# Minibinder interface on an Arm DNA-binding domain

A lysine on one of the target's strands stood out at this site, placing a positive charge beside a largely hydrophobic surface formed by strands, a helix and the C-terminal tail. The target was the Arm DNA-binding domain-containing protein of Aestuariivivens sediminicola, possibly a single domain of it, and the binder was a 94-residue helical miniprotein. All structures were predicted, and every outcome was computed from their interfaces rather than measured.

Target sequence: MIKLNILIVITSSRIRRDNKASLICRITYDKSRKQFSTGLFINPKHWNSKQQYVELPEPDAELKNTQLSLIKIKLSQAYNYLGHLYKFIKSHPIKLVVTV

Starting binder: ENIFEFILKQLKEIEREVKEKAKKDKEKYKEVLKLVIEVIKRVKEIIKEPKLIDLIIFYYQLPQLIEILKSKVGMDISELAKYFKKFIELFKEQ

Predicted complex (target, then binder):
Amino acid sequence: MIKLNILIVITSSRIRRDNKASLICRITYDKSRKQFSTGLFINPKHWNSKQQYVELPEPDAELKNTQLSLIKIKLSQAYNYLGHLYKFIKSHPIKLVVTV
Amino acid sequence: ENIFEFILKQLKEIEREVKEKAKKDKEKYKEVLKLVIEVIKRVKEIIKEPKLIDLIIFYYQLPQLIEILKSKVGMDISELAKYFKKFIELFKEQ
Repeated sequence: MIKLNILIVITSSRIRRDNKASLICRITYDKSRKQFSTGLFINPKHWNSKQQYVELPEPDAELKNTQLSLIKIKLSQAYNYLGHLYKFIKSHPIKLVVTV
Repeated sequence: ENIFEFILKQLKEIEREVKEKAKKDKEKYKEVLKLVIEVIKRVKEIIKEPKLIDLIIFYYQLPQLIEILKSKVGMDISELAKYFKKFIELFKEQ
């Protein structure tokens, strides 16, 4: 069974002048790895990579953690919905054609 | 025609418009421009070969971009929203 893995990564190598770095969402599926920006920026000292959690005293930590949780939920929902469709699209790529 | 080709066409027009606005106010539009560019890259990969991982990310990213374009840029996104709605309707056939 191939699982969708979601990991939030902080880009500590590119810290802005306000001491914030970007949180990146890393998705792994079927030996493929892709990343996209969450749009969140935090002080790297406030990132708990092991627990996958934004710690106090980061401003709006609770809101940012809620936003991260929503990203994971939406990605999991997409995985569940598209997983069945993807098998069909792979076999019948014409299904991506729509009349406009 | 492939729905993603229509989406790509709209995104390229949006990128052009956001770039023009960014020339006048870089800080206001730089994050929106980054997102547009990321979504364009994602769509190009899907057109080349539709992989599930890219479709998952696109499903997440496009609504985020539409909301930001509408709320922070004030751009007419009706065509982009139309094509995304058509993409979503593919799921309802299951």

That lysine, target K34, began in salt bridges with binder E45 and D54. Binder helix 3 laid L52, I53, I56, I57, Y59 and Y60 across the target's strands and helix, while binder E1 and I3 made backbone hydrogen bonds with V98 and L96 in the target's tail. Each variant was made from the working design, meaning the best one up to that point.

## Helix 3 and its flanks

F6R+I57L+F91M changed residues that had touched target V100 (binder F6), target I27, K34 and F36 (I57), and target L82 and L85 (F91). Predicted affinity was about the same, and the starting design stayed. L57 kept the same partners, R6 only grazed V100, and M91 lay against target L85, I89 and L96. Leucine appeared to be a workable substitute for its isomer on the strands.

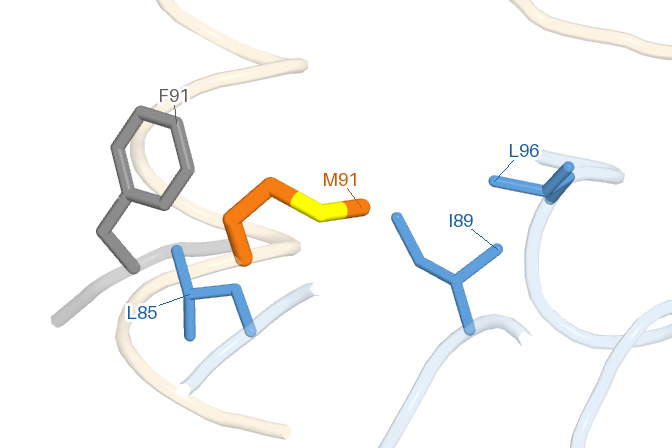
F91M near target L85, I89 and L96, with the old binder laid onto the new pose, the old side chain gray, the new one orange and target residues blue. These views use one predicted model apiece and draw its polar contacts as dashes; the text counts only contacts that most of the models share.

In F6L+Y60F, the binder gave up the ring beside target V100 and the hydroxyl of a tyrosine lying among target F36, I71, K74 and L75. Predicted affinity was lower, and the variant was dropped. F60 kept those neighbours, while L6 merely brushed target V98. Either the missing hydroxyl or thinner packing on the tail could have been responsible.

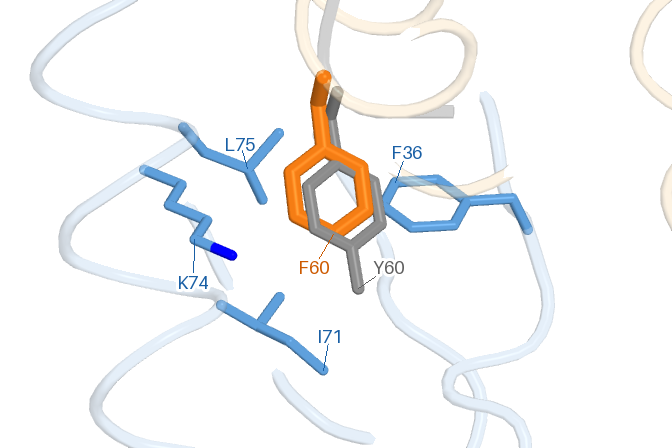
Y60F among target F36, I71, K74 and L75.

E45D+I57L+F91N shortened an acid paired with target K34, repeated the isomer swap over target I27, K34 and F36, and removed the ring from target L82 and L85. With higher predicted affinity, this became the working design. D45 and L57 preserved their contacts, and N91 only skimmed target L85 and I94. Binder K86 and F87 now reached target V98 and I94, respectively, so helix 4 may have settled better against the tail, although no single mutation could be credited.

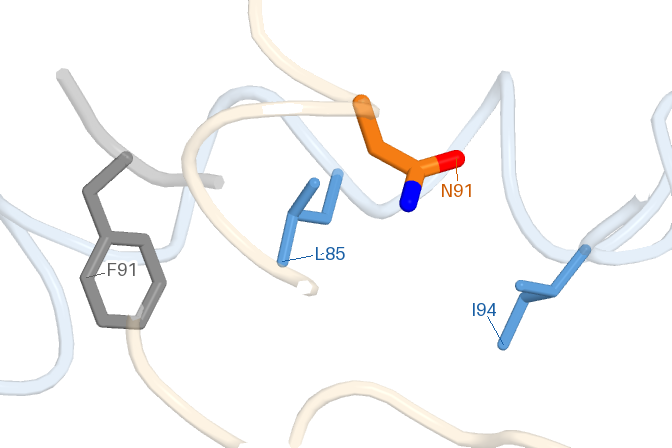
F91N with target L85 and I94, the old binder superposed on the new pose.

E31N+S71F altered two positions without a steady target partner in the working design. Predicted affinity hardly moved, and neither mutation was kept. Both new side chains stayed off the target, and a new hydrogen bond from binder R42 to the backbone of target Q35 brought no evident benefit.

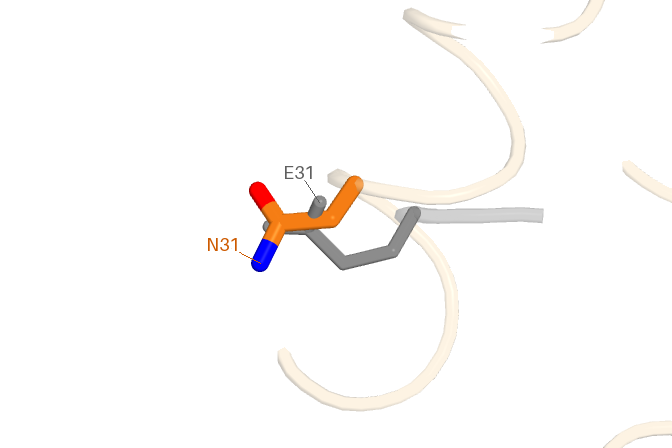
E31N, with no target residue near enough to draw.

## Along the target helix

E31N+L52P combined the same noncontacting mutation with replacement of a leucine that lay against target Y29, L82, G83 and Y86. The variant had lower predicted affinity and was set aside. P52 no longer reached G83, and binder I3 and Y59 lost their packing on target V98 and L82, respectively. Since E31N had been tolerated before, the likelier cause was proline, whose constrained backbone may have altered how helix 3 sat.

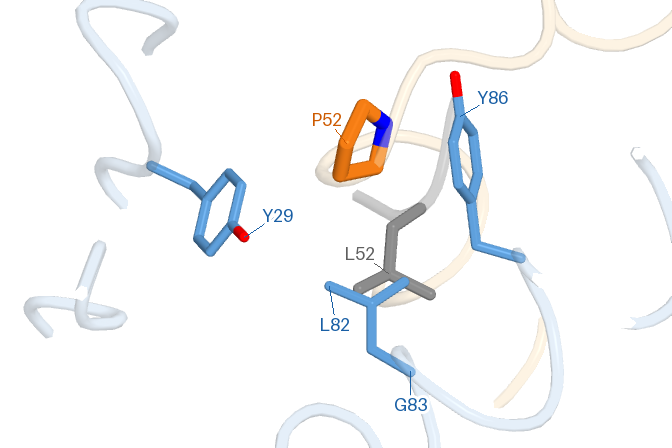
L52P beside target Y29, L82, G83 and Y86.

Y59I+K70S replaced a tyrosine covering target A78, Y81 and L82, along with a lysine that had no stable contact. Predicted affinity fell, leaving the working design unchanged. I59 touched the same residues, but binder K86 and F87 let go of the tail. A broad ring may have covered this face of the target helix better than a short, branched side chain.

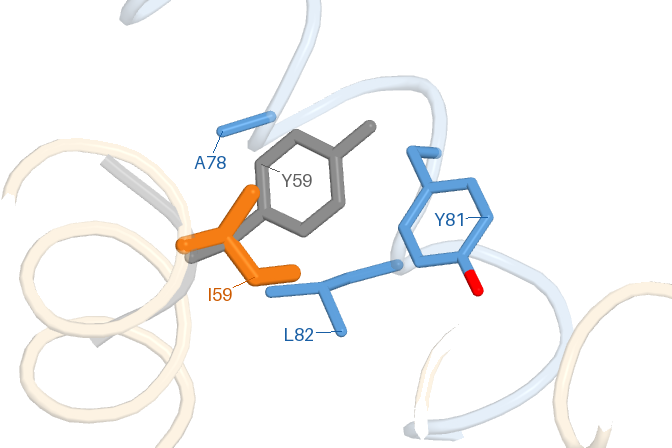
Y59I against target A78, Y81 and L82.

L52V+N91M changed the leucine on target Y29, L82, G83 and Y86 and the asparagine that skimmed target L85 and I94. Predicted affinity was higher, and both mutations were carried forward. V52 sat against target Y29, L85 and I89, and M91 against L82. Binder I56 also gained target Y29 and L82, and the backbone of binder I88 formed a hydrogen bond to target Y81. Together, a smaller residue at 52 and a flexible, nonpolar one at 91 probably let the helices fit more closely.

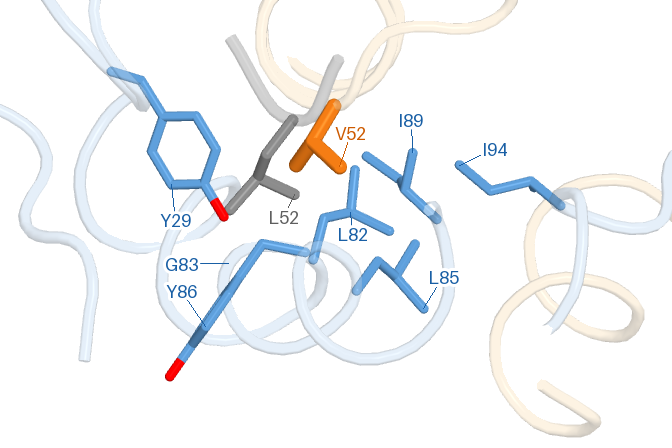
L52V with target Y29, L82, G83, L85, Y86, I89 and I94.

## The tail pairing and the periphery

In I3L+E17K+K19E, only binder I3 had engaged the target, bonding to the L96 backbone and resting on V98. No clear change in predicted affinity followed, and the variant was not adopted. L3 kept both interactions, as might be expected when a similar side chain sits on a residue held through its main chain.

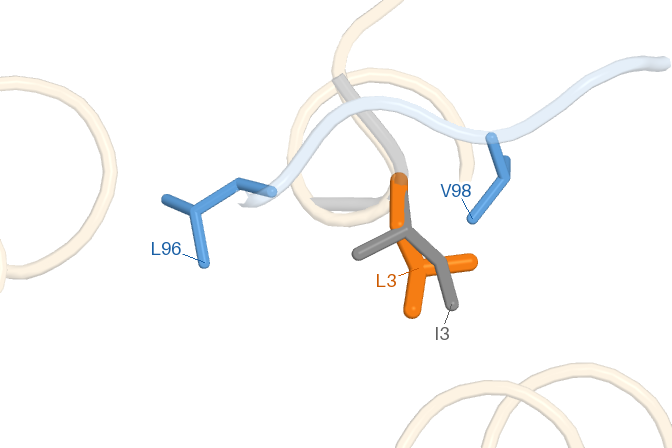
I3L next to target L96 and V98.

K26P+K30G+K70S removed three binder lysines, none in steady contact with the target. Predicted affinity stayed level, so the working design stood. The replacements made no lasting contact either, which probably explained the indifference. Proline and glycine can still destabilize a helix in ways an interface comparison may miss.

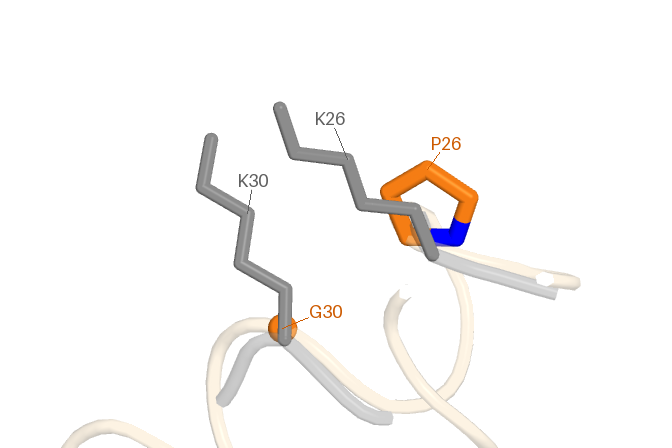
K26P and K30G, with no target residue within drawing range.

## Around target Y29 and Y81

V52Y+Y59L put a ring in place of the valine on target Y29, L85 and I89, and took one away from target A78, Y81 and L82. This lowered predicted affinity and was not kept. Y52 met target Y29, L82, Y86 and I94, while L59 retained its partners. The hydrogen bonds from binder I3 to target L96 and from binder I88 to target Y81 disappeared. Bulk at 52 may have displaced the tail, though losing the ring at 59 could also have contributed.

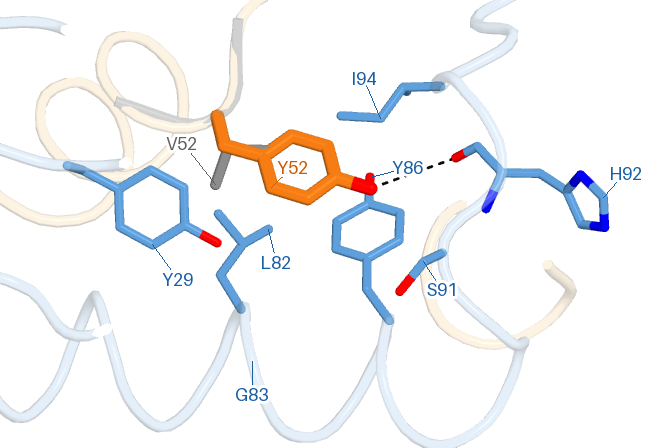
V52Y with target Y29, L82, G83, Y86, S91, H92 and I94.

K34T+I88K changed the binder's own K34, which had no steady partner, and I88, which leaned on target Y81 and bonded to it through the backbone. Predicted affinity was essentially unchanged, and the pair was not retained. K88 maintained both interactions, plausibly because the long aliphatic stem of lysine could also lie against a ring.

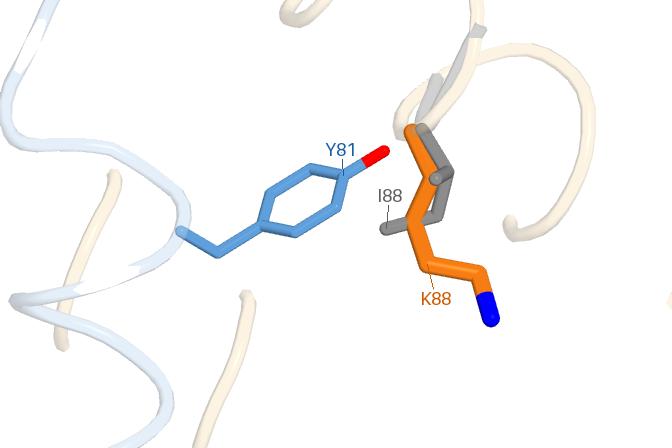
I88K beside target Y81.

V52P+Q64D+S71K replaced the valine touching target Y29, L85 and I89 and two noncontacting residues of helix 3. Predicted affinity was far lower, and the variant was discarded. The binder shifted, with P52 on target Y29 and L82, and binder E1 and I3 lost their backbone bonds to the tail. A new salt bridge between binder D64 and target K74 did not compensate. Proline was again a suspect, but the new charge pair might also have drawn the binder out of place.

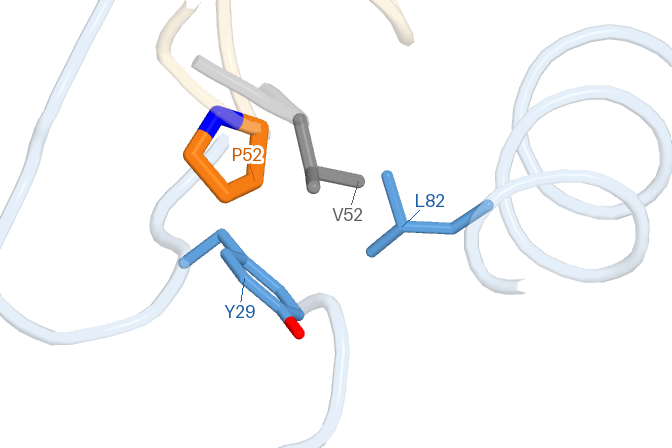
V52P with target Y29 and L82, the old binder overlaid on the new pose.

## The binder's N-terminus and helix 4

Before F4Y+F87L+I88V, binder F4 rested on target L96, F87 grazed target L82, and I88 held target Y81. The variant showed a large drop in predicted affinity and was rejected. Y4 moved to target I94, L87 had no steady contact, and V88 touched Y81 without the hydrogen bond. Binder E1 and I3 also came unpaired from the tail, suggesting that two separate anchors had loosened together.

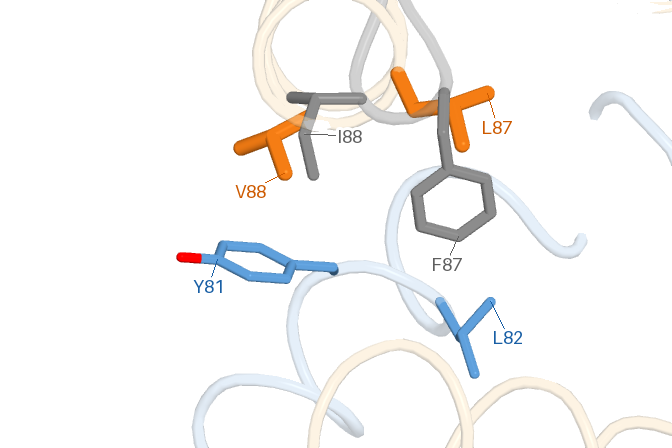
I88V and F87L near target Y81 and L82.

E1D+D54N shortened the residue bonded to the backbone of target V98 and neutralized an acid paired with target K34. Predicted affinity came out lower, so neither was kept. D1 preserved its backbone bond, whereas N54 hardly reached K34. The lost salt bridge was the simplest explanation, although binder N2 and F4 also slipped off target L96.

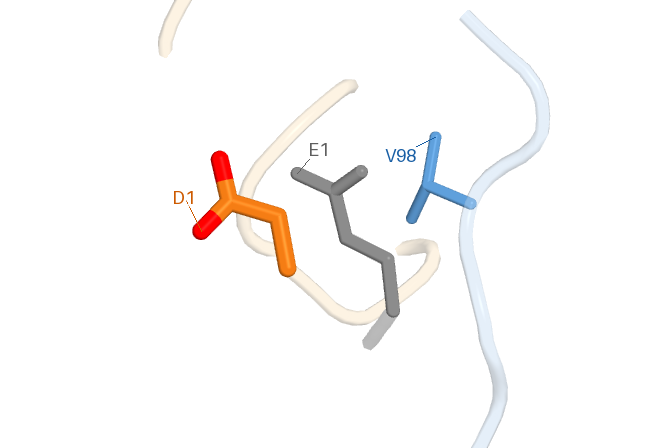
E1D at target V98, the old binder laid onto the new pose.

V52L+I88V+L90F changed the binder residues on target Y29, L85 and I89 (V52), on Y81 (I88), and on K95 and L96 (L90). Much lower predicted affinity ruled it out. L52 returned to its starting partners, V88 lost the hydrogen bond and most of its contact with Y81, and F90 moved to target I94. Binder I3 also lost its bond to target L96. The larger side chains may have crowded the tail, but their effect could not be separated from that of I88V.

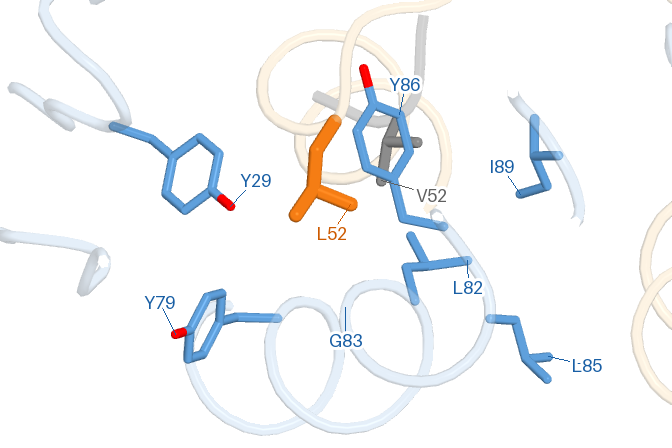
V52L with target Y29, Y79, L82, G83, L85, Y86 and I89.

E1V+N2I+I88W altered the residues that had engaged target V98, L96 and Y81, respectively. Predicted affinity fell steeply, and the working design was retained. V1 kept its backbone bond, but I2 only brushed target V98 and T99, and binder I3 came unpaired from L96. W88 spread over target Y81, L82 and L85 without the hydrogen bond. Added hydrophobic surface apparently could not replace the lost backbone interactions.

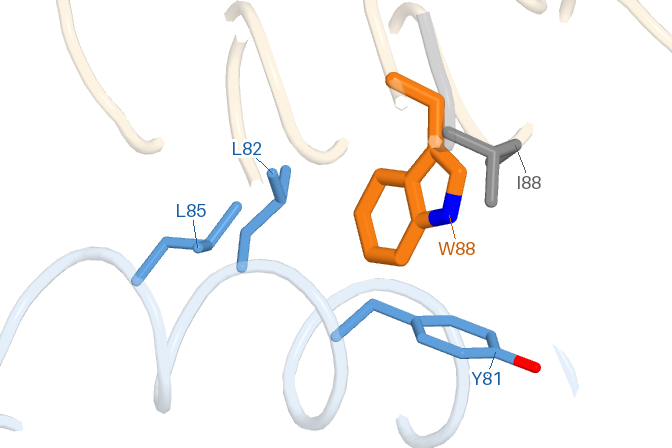
I88W against target Y81, L82 and L85.

## The rings of target Y81 and F36

I88L+K92E changed two binder residues that both lay against target Y81. The result was comparable predicted affinity, and the variant was not taken up. L88 kept the packing and the backbone bond, while E92 stayed on Y81 and added a hydrogen bond of its own. Such a bond may gain little where it has to compete with water.

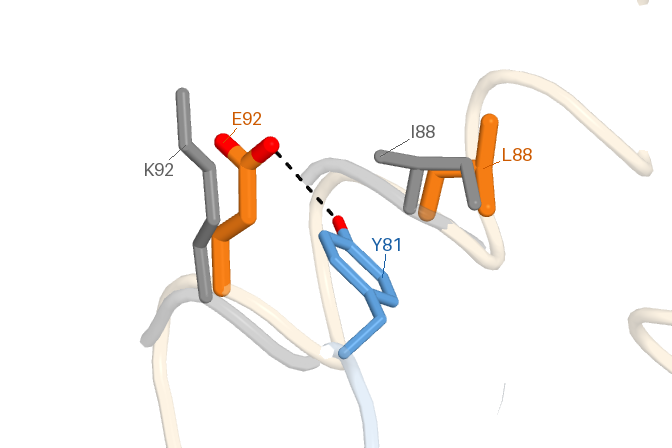
I88L and K92E around target Y81.

Y60R+I88V replaced the tyrosine among target F36, I71, K74 and L75 and the isoleucine on target Y81. Predicted affinity was far lower, and both mutations were dropped. R60 kept its other partners but lost K74, and V88 had no steady contact. A positive charge probably suited this hydrophobic, lysine-edged patch poorly. However, every variant containing I88V suffered a large predicted loss, and that mutation was never tested alone.

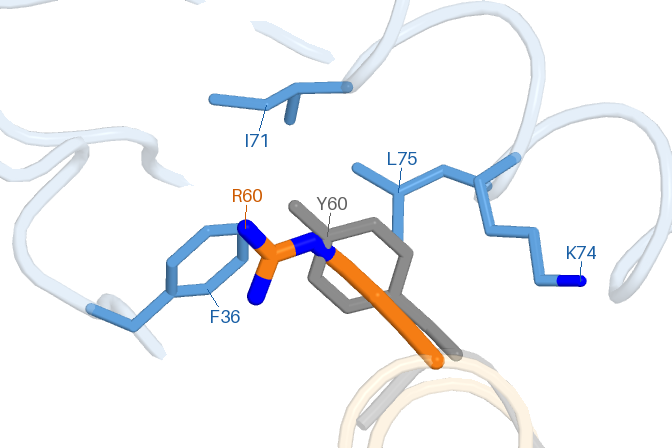
Y60R among target F36, I71, K74 and L75.

## The whole interface

The best design carried E45D+L52V+I57L+F91M relative to the start, with position 91 having passed through asparagine. Its predicted affinity was far higher than that of the starting binder, and its interface was modelled with confidence.

Final binder: ENIFEFILKQLKEIEREVKEKAKKDKEKYKEVLKLVIEVIKRVKDIIKEPKVIDLILFYYQLPQLIEILKSKVGMDISELAKYFKKFIELMKEQ

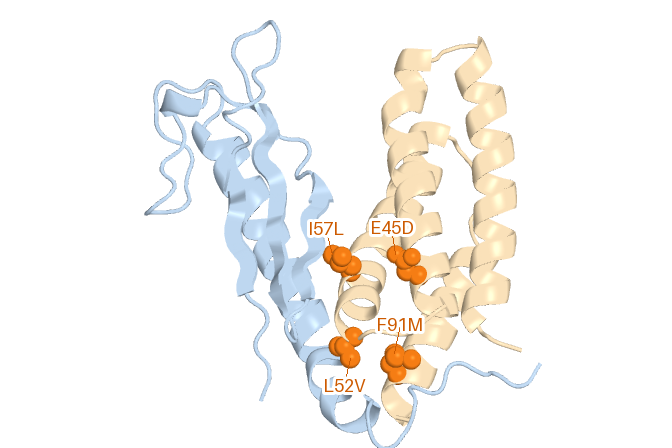
The final complex, with the target pale blue, the binder pale orange and the side chains that differ from the start as orange spheres.

The predictions favored a hydrophobic face on binder helix 3, with compact valine at 52, aliphatic residues at 53, 56 and 57, tyrosines at 59 and 60, and an acid at 54 to meet target K34. On helix 4, they favored methionine at 91 in combination with V52, and a residue at 88 that preserved the backbone bond to target Y81, as isoleucine, leucine and lysine could. They also favored backbone pairing of binder residues 1 and 3 with target V98 and L96, with binder F4, F6, P50 and L90 packed around the tail. Positions away from the interface were generally more forgiving.

The changes to avoid were those that accompanied lower predicted affinity: proline or a residue larger than valine at 52, loss of either tyrosine at 59 or 60, neutralization of D54, valine or tryptophan at 88, and anything that unpaired the target's tail. Because the mutations came in groups, each of these preferences remained an inference.